# Mutating a nanobody against a Methylobacterium Rieske protein

Our target was a Rieske domain-containing protein from Methylobacterium, possibly one domain of a longer chain. The site spanned strands and loops bearing acidic, aromatic and aliphatic side chains.

Target sequence: MTWIPVADLAEFEGRPVLAREAAGHALALYRVEGVVYATQARCTHAGALLTEGEVVEGYVECPAHYGLFEIATGRAQGGPVCRDLATYPVRVEGTRVWVEVGPEGA

Starting nanobody: QVQLQESGGGLVQAGGSLRLSCAASGTILSMYLTGWYRQAPGKEREFVATITPAGGTRYADSVKGRFTISRDNAKNTVYLQMNSLKPEDTAVYYCAVRLNLRRGETYWGQGTQVTVSS

A model of the two together, with the target as the first chain:
């Protein structure tokens, strides 16, 4: 497991979600009530990118079939989705955002 | 046409309880993200609680452990049980439903006043 810098806090201005890659993992990064979270970037139903979806009050909506997930936990919450998202530990140091990831494929 | 009607507000002493109701017509609440919000005079409207189609709930830190959101699907109604009320909970309470899935459609009730006296 390795900590990788993936963003600065300023990048969330006007952007509810950021698309990033870290060590082969496609990630979605969100800032919710001042806290940064990370999930896998792709919806568990059909693989659409959550980074193109709508974010409201701690939830993200998949753009393809409108599955709803709780950002902080990755839990599936409605629509066609029934599998939770993978989530990743996040650390913020100063303005720099770090995510902990395993090797690609882990 | 989507309409939301809040009820159950009133005057209560600190430490007391109230149960707010939000009855909906023109939509099915269990299909969408539904929530309660509040606005005190001179302040911005703030999040209080949400409930999802799957029944997942979230709460503002200021109300955790005291407030419970729930839904009765047969009555198309969402509730907010408010226990251990504090003067700081005094506000107009609004329910809202977020239609989707089509992005950008949020419907609000007209609000119900809750006043907590010390």
């Amino acid at each position: 497991m390795t900590w990788i810098p993936v963003a600065d806090l300023a990048e969330f201005e006007g952007r509810p979600v950021l698309a990033r890659e870290a060590a082969g993992h496609a990630l979605a990064l969100y800032r919710v009530e001042g806290v940064v979270y990370a999930t896998q970037a792709r919806c568990t139903h059909a693989g659409a990118l959550l980074t193109e979806g709508e974010v409201v009050e701690g939830y993200v909506e998949c753009p393809a079939h409108y599955g709803l997930f709780e950002i902080a936990t990755g839990r599936a919450q409605g629509g066609p989705v029934c599998r939770d998202l993978a989530t990743y530990p996040v650390r913020v140091e100063g303005t720099r955002v770090w995510v902990e990831v395993g090797p690609e494929g882990a | 046409q989507v309409q939301l009607q809040e009820s159950g507000g009133g005057l209560v002493q600190a430490g007391g309880s109230l149960r707010l109701s939000c009855a909906a017509s023109g939509t099915i609440l269990s299909m969408y993200l539904t929530g309660w919000y509040r606005q005190a005079p001179g302040k911005e409207r703030e999040f209080v609680a949400t409930i999802t189609p799957a029944g997942g709930t979230r709460y503002a830190d200021s109300v955790k452990g005291r407030f419970t959101i729930s839904r009765d699907n047969a009555k198309n109604t969402v509730y907010l049980q408010m226990n251990s009320l504090k003067p700081e909970d005094t506000a107009v309470y609004y329910c809202a439903v977020r239609l989707n899935l089509r992005r950008g459609e949020t419907y609000w009730g007209q609000g119900t006043q809750v006043t907590v006296s010390s």

Numbering ran sequentially along each chain, without an antibody scheme. Every structure and outcome here was a computed prediction, untested by experiment. Mutations were always in the nanobody, and each variant was compared with the current lead, initially the starting design, which had no reliable pose.

## p.Arg98Tyr

Placed in the current lead, p.Arg98Tyr left predicted binding about where it was. Neither design docked convincingly, so this swap of a charge for a ring in the CDR3 loop told us little.

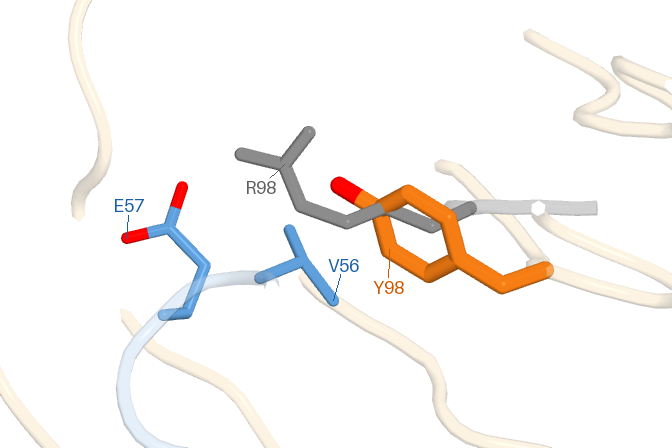
p.Arg98Tyr with target Val56 and Glu57; close-ups show old side chains gray, new ones orange and target residues blue. Dashes in these pictures mark polar contacts in a single prediction; the text goes by what most predictions agree on, which may be fewer bonds.

## p.Ala54Leu, p.Gly56Asn, p.Arg58Phe and p.Arg103Asn

After p.Ala54Leu, p.Gly56Asn and p.Arg58Phe in CDR2, with p.Arg103Asn in CDR3, predicted affinity fell. Positive charge was removed, but without a dependable pose, contacts could not explain the decline.

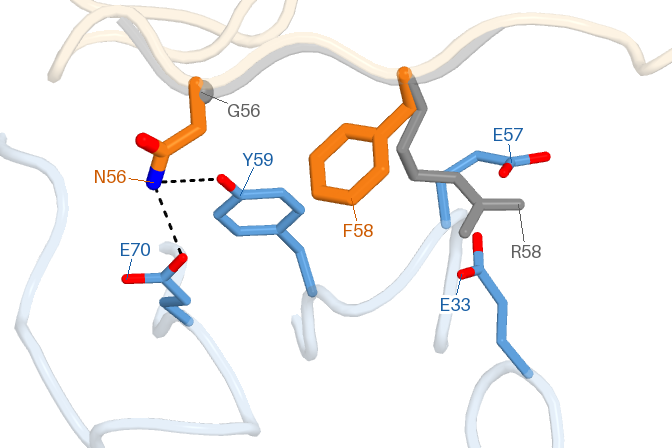
p.Arg58Phe and p.Gly56Asn with target Glu33, Glu57, Tyr59 and Glu70, the old binder laid onto the new pose.

## p.Gly56Arg, p.Arg58His, p.Arg102Lys and p.Arg103Leu

Together, p.Gly56Arg, p.Arg58His, p.Arg102Lys and p.Arg103Leu were flagged for a possible affinity loss. These CDR2 and CDR3 mutations also left the pose unresolved, and the starting design remained our lead.

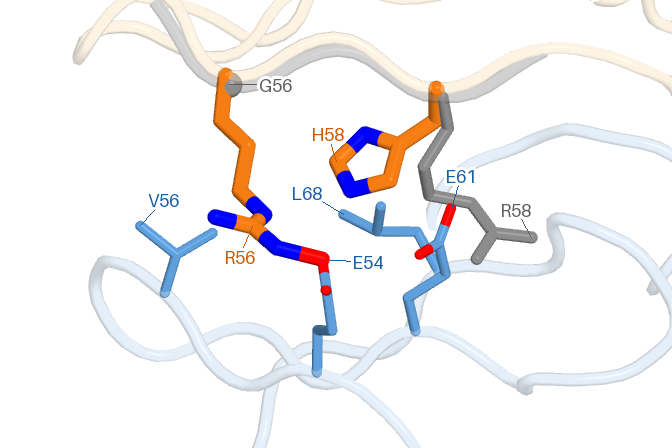
p.Arg58His and p.Gly56Arg with target Glu54, Val56, Glu61 and Leu68, the old binder laid onto the new pose.

## p.Arg58Lys and p.Gly104Trp

With p.Arg58Lys and p.Gly104Trp, modelled binding went up sharply, and a credible pose emerged. In CDR2, Lys58 lay against target Tyr59 and Glu70, forming a salt bridge with the latter. In CDR3, where glycine had offered no side chain, Trp104 rested on target Glu61 and hydrogen-bonded to the backbone of Cys62. We could not yet divide the credit, and both mutations entered the current lead.

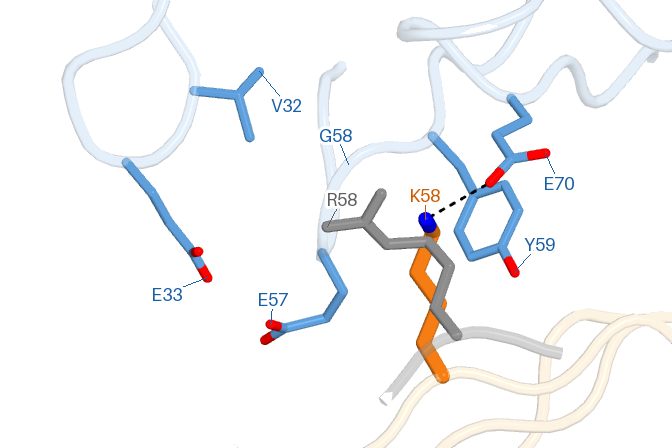
p.Arg58Lys with target Glu33, Glu57, Tyr59 and Glu70.

## p.Trp104Tyr

In silico, p.Trp104Tyr was expected to lower affinity greatly. The pose became uncertain, taking with it the contacts to target Glu61 and Cys62. An aromatic ring alone seemed insufficient, perhaps because tyrosine is smaller and holds its hydrogen-bond donor elsewhere.

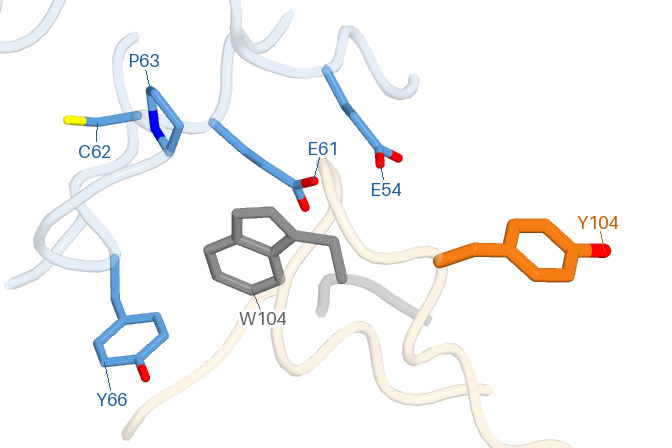
p.Trp104Tyr with target Glu61, Cys62 and Tyr66, the variant laid onto the earlier design's pose.

## p.Ala54Val

Introducing p.Ala54Val shifted predicted binding favorably. Like alanine, this CDR2 valine touched target Gln77 and shared a backbone-to-backbone hydrogen bond with it, while the nanobody's Tyr32 newly met target Tyr66. The branched side chain may have steadied the loop, and we carried it forward.

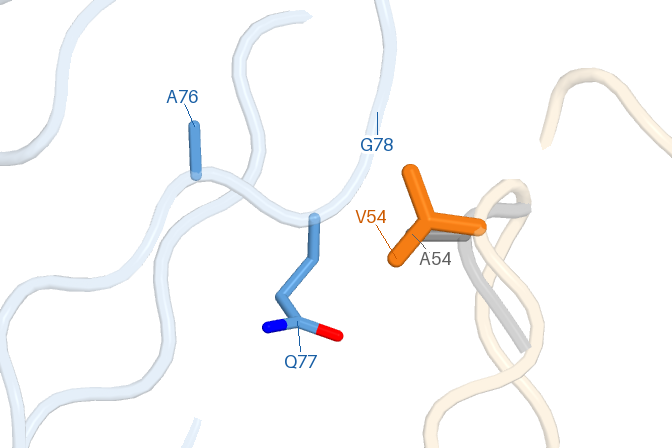
p.Ala54Val with target Ala76, Gln77 and Gly78.

## p.Trp104Asn

Predicted affinity after p.Trp104Asn was much reduced. Asparagine kept no lasting hold on target Glu61 or Cys62, and the nanobody's Met31 and Tyr32 left target Tyr66. New contacts, including a salt bridge from its Arg98 to target Glu57, did not compensate. A small amide apparently could not reach as the indole had.

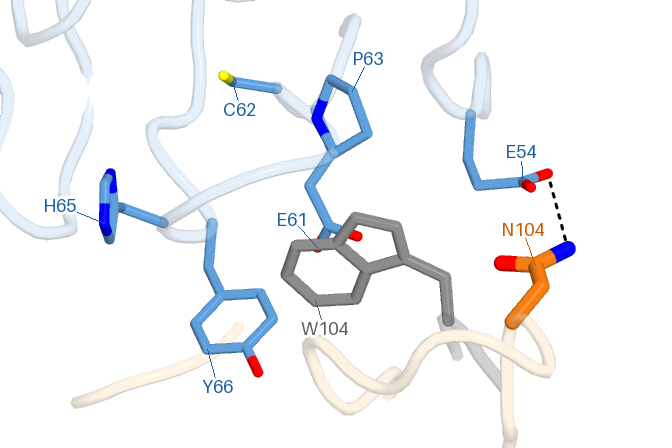
p.Trp104Asn with target Glu61, Cys62 and Tyr66.

## p.Arg98Gly

The model flagged p.Arg98Gly for a large affinity loss. In the current lead, Arg98 formed salt bridges with target Glu54 and Glu61 and leaned against Val56 and Glu61. Glycine did none of this, and the pose moved, pulling CDR1 off target Tyr66 and Val56. Once the nanobody was docked, this arginine appeared to be an anchor.

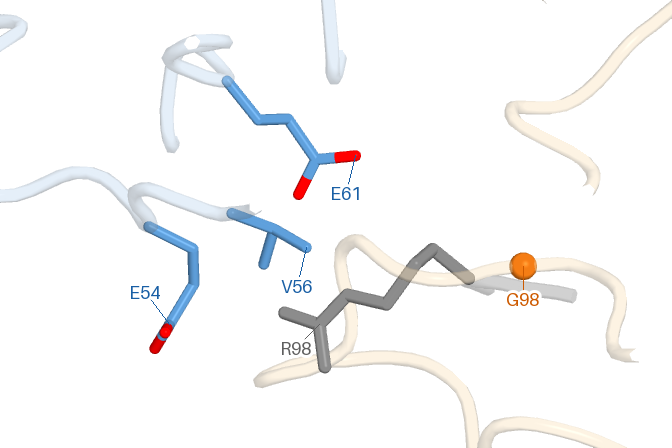
p.Arg98Gly with target Glu54, Val56 and Glu61.

## p.Tyr32Thr and p.Val54Gln

With p.Tyr32Thr and p.Val54Gln, computed binding went down steeply, and no trustworthy pose remained. CDR1's Tyr32 had touched target Tyr66, and Val54 had held target Gln77. Either losing the ring or substituting a longer, polar side chain for valine could have been responsible.

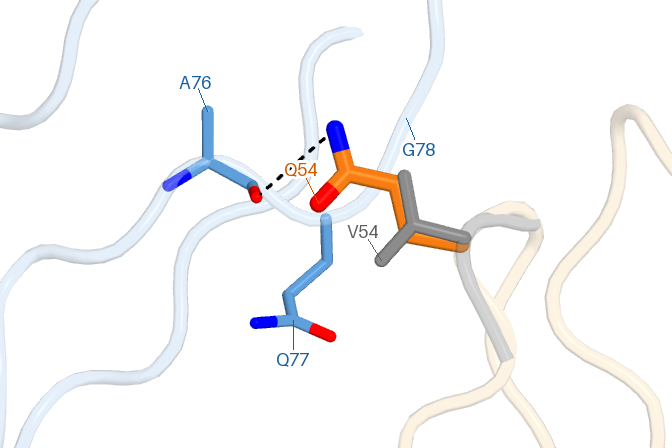
p.Val54Gln with target Ala76, Gln77 and Gly78.

## p.Lys58Arg and p.Trp104Gly

In silico, reverting through p.Lys58Arg and p.Trp104Gly lowered affinity greatly. Arg58 preserved the contact with target Tyr59 and the salt bridge to Glu70, adding a hydrogen bond to the Glu57 backbone. Gly104, however, let go of the target, and the pose shifted. Given the other variants at 104, losing tryptophan was the likelier cause.

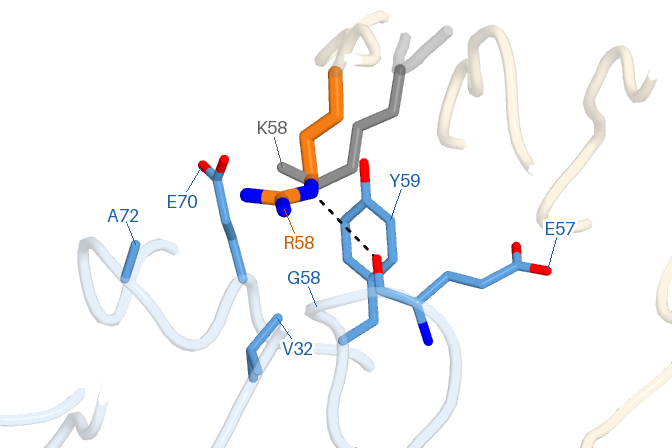
p.Lys58Arg with target Glu57, Tyr59 and Glu70.

## p.Lys58Val

Placed in the current lead, p.Lys58Val shifted predicted binding very unfavorably. Short, uncharged valine could not reproduce lysine's salt bridge to target Glu70, and the docking became unreliable. This suggested a need for length and positive charge.

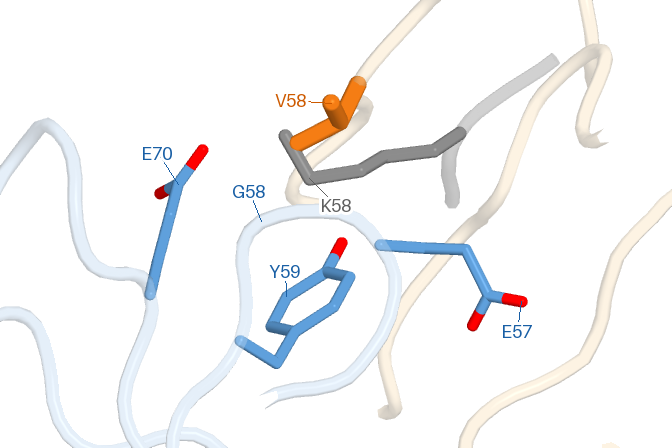
p.Lys58Val with target Glu57, Tyr59 and Glu70.

## p.Met31Lys and p.Lys58Arg

Predicted affinity after p.Met31Lys and p.Lys58Arg was essentially unchanged. Lys31 in CDR1 gave up methionine's contact with target Tyr66, which the nanobody's Asn100 now engaged. Arg58 stayed against target Tyr59, bonded to the Glu57 backbone and paired with Glu33 instead of Glu70. With Trp104 present, either basic residue seemed acceptable at 58, though we kept the existing lead.

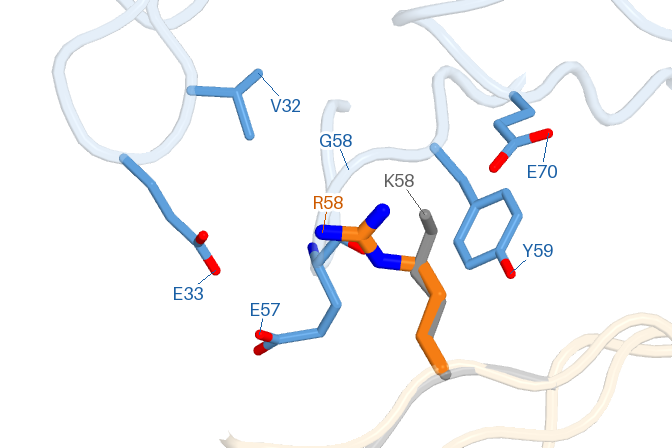
p.Lys58Arg with target Glu33, Glu57, Tyr59 and Glu70.

## p.Arg98His

For p.Arg98His, the prediction flagged a large affinity loss. Histidine still touched target Val56 but lost the salt bridges to Glu54 and Glu61. Being shorter and mostly neutral, it probably could not satisfy that acidic patch.

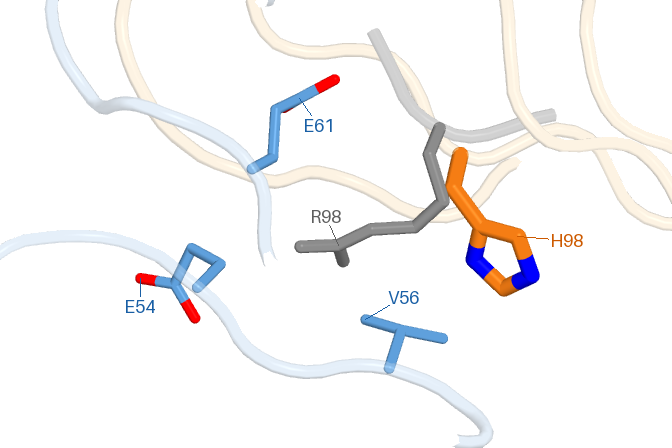
p.Arg98His with target Glu54, Val56 and Glu61.

## p.Arg98Gln

With p.Arg98Gln, modelled binding dropped sharply, and the pose could no longer be trusted. Glutamine can donate hydrogen bonds but carries no charge, so polarity alone seemed inadequate for target Glu54 and Glu61.

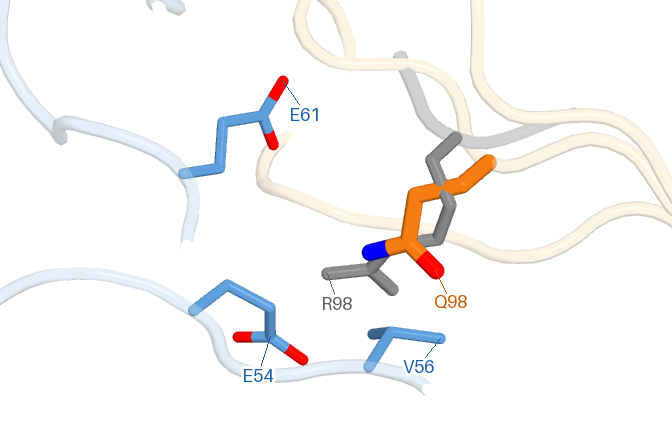
p.Arg98Gln with target Glu54, Val56 and Glu61.

## p.Tyr32Phe, p.Thr50Ile, p.Leu99Gln and p.Asn100Lys

In silico, combining p.Tyr32Phe, p.Thr50Ile, p.Leu99Gln and p.Asn100Lys raised affinity. Phe32 kept the contact with target Tyr66 without a hydroxyl. In CDR2, the more hydrophobic Ile50 touched target Tyr59 as well as threonine's partner, Glu57. In CDR3, Gln99, like leucine, made no persistent contact. Where Asn100 had only grazed the target, the longer Lys100 lay along Pro63 and Tyr66 and hydrogen-bonded to the Pro63 backbone.

Meanwhile, the nanobody's Lys58 traded target Tyr59 and Glu70 for Glu33 and the Glu57 backbone. No mutation could be credited alone, and all four entered the current lead.

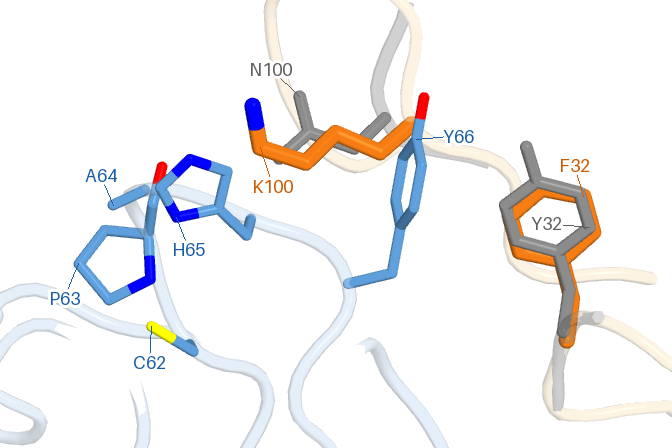
p.Asn100Lys and p.Tyr32Phe with target Pro63, His65 and Tyr66.

## p.Trp104Leu

Adding p.Trp104Leu shifted predicted binding strongly for the worse. Leucine touched target Glu61 and Tyr66, as tryptophan did in this lead, but could not hydrogen-bond to the Cys62 backbone, and several contacts elsewhere lapsed. Across these variants, the indole's combination of bulk and a well-placed donor appeared to matter.

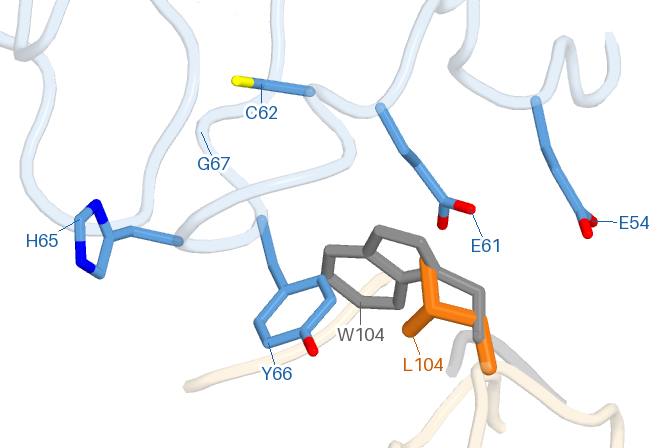
p.Trp104Leu with target Glu61, Cys62 and Tyr66.

## p.Gly56Asn

Computed affinity after p.Gly56Asn was about the same. Glycine in CDR2 had merely brushed target Tyr59 and Gln77, whereas asparagine nestled against Gln77 and hydrogen-bonded to it. The contacts did not explain why this brought no clear gain, and we retained glycine.

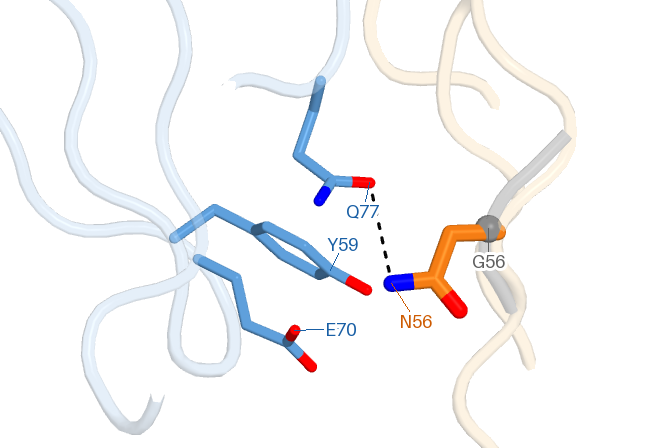
p.Gly56Asn with target Tyr59, Glu70 and Gln77.

## p.Phe32Pro, p.Thr57Ser, p.Arg98Lys and p.Lys100Tyr

Together, p.Phe32Pro, p.Thr57Ser, p.Arg98Lys and p.Lys100Tyr were flagged for a large predicted affinity loss, with no dependable pose. Thr57 in CDR2 had hardly reached the target, but Phe32, Arg98 and Lys100 had engaged its Tyr66, acidic patch and Pro63, respectively. With so much altered, we could not tell whether lysine alone could replace Arg98.

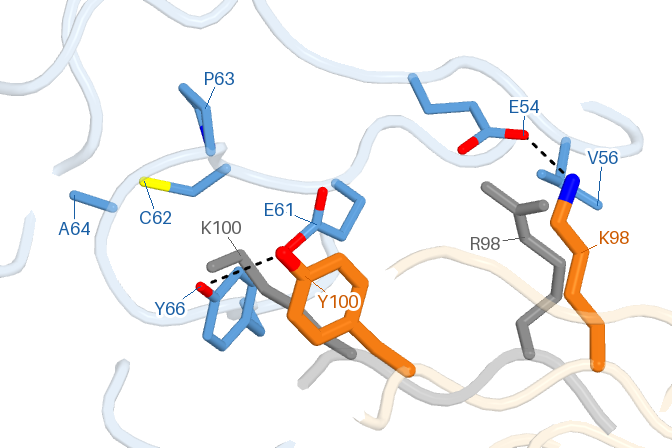
p.Lys100Tyr and p.Arg98Lys with target Glu54, Glu61, Pro63 and Tyr66.

## The resulting design and what the predictions favored

The best design carried p.Tyr32Phe, p.Thr50Ile, p.Ala54Val, p.Arg58Lys, p.Leu99Gln, p.Asn100Lys and p.Gly104Trp. Its predicted binding far exceeded that of the start, although its interface was modelled with only moderate confidence.

Its sequence: QVQLQESGGGLVQAGGSLRLSCAASGTILSMFLTGWYRQAPGKEREFVAIITPVGGTKYADSVKGRFTISRDNAKNTVYLQMNSLKPEDTAVYYCAVRQKLRRWETYWGQGTQVTVSS

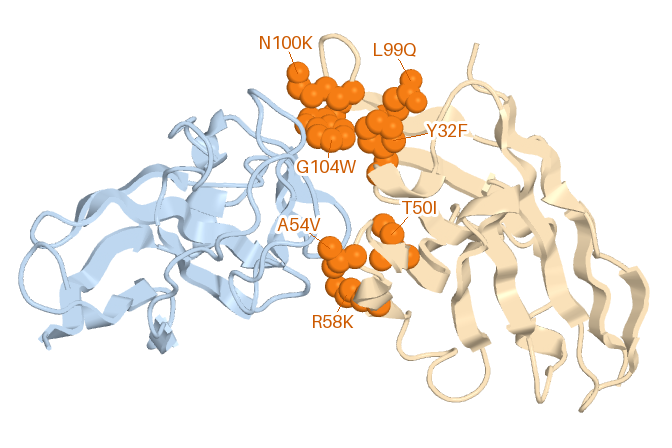
The whole final complex, with the target pale blue, the binder pale orange and side chains differing from the start as orange spheres.

Above all, the predictions favored tryptophan at nanobody position 104, against target Glu61 and the Cys62 backbone; arginine at 98, between target Glu54 and Glu61; and lysine or arginine at 58, within reach of target Glu33 or Glu70.

Around these anchors, they favored valine at 54 beside target Gln77 and, with evidence only from combined mutations, an aromatic at 32 against Tyr66, isoleucine at 50 against Tyr59, and lysine at 100 along Pro63. The nanobody's Leu33, Thr52 and Pro53, and its framework Tyr37 and Phe47, also lined the interface but were never varied.

The predictions argued against smaller side chains at 104, uncharged replacements at 58 or 98 in a docked design, and assuming that an added hydrogen bond would improve binding.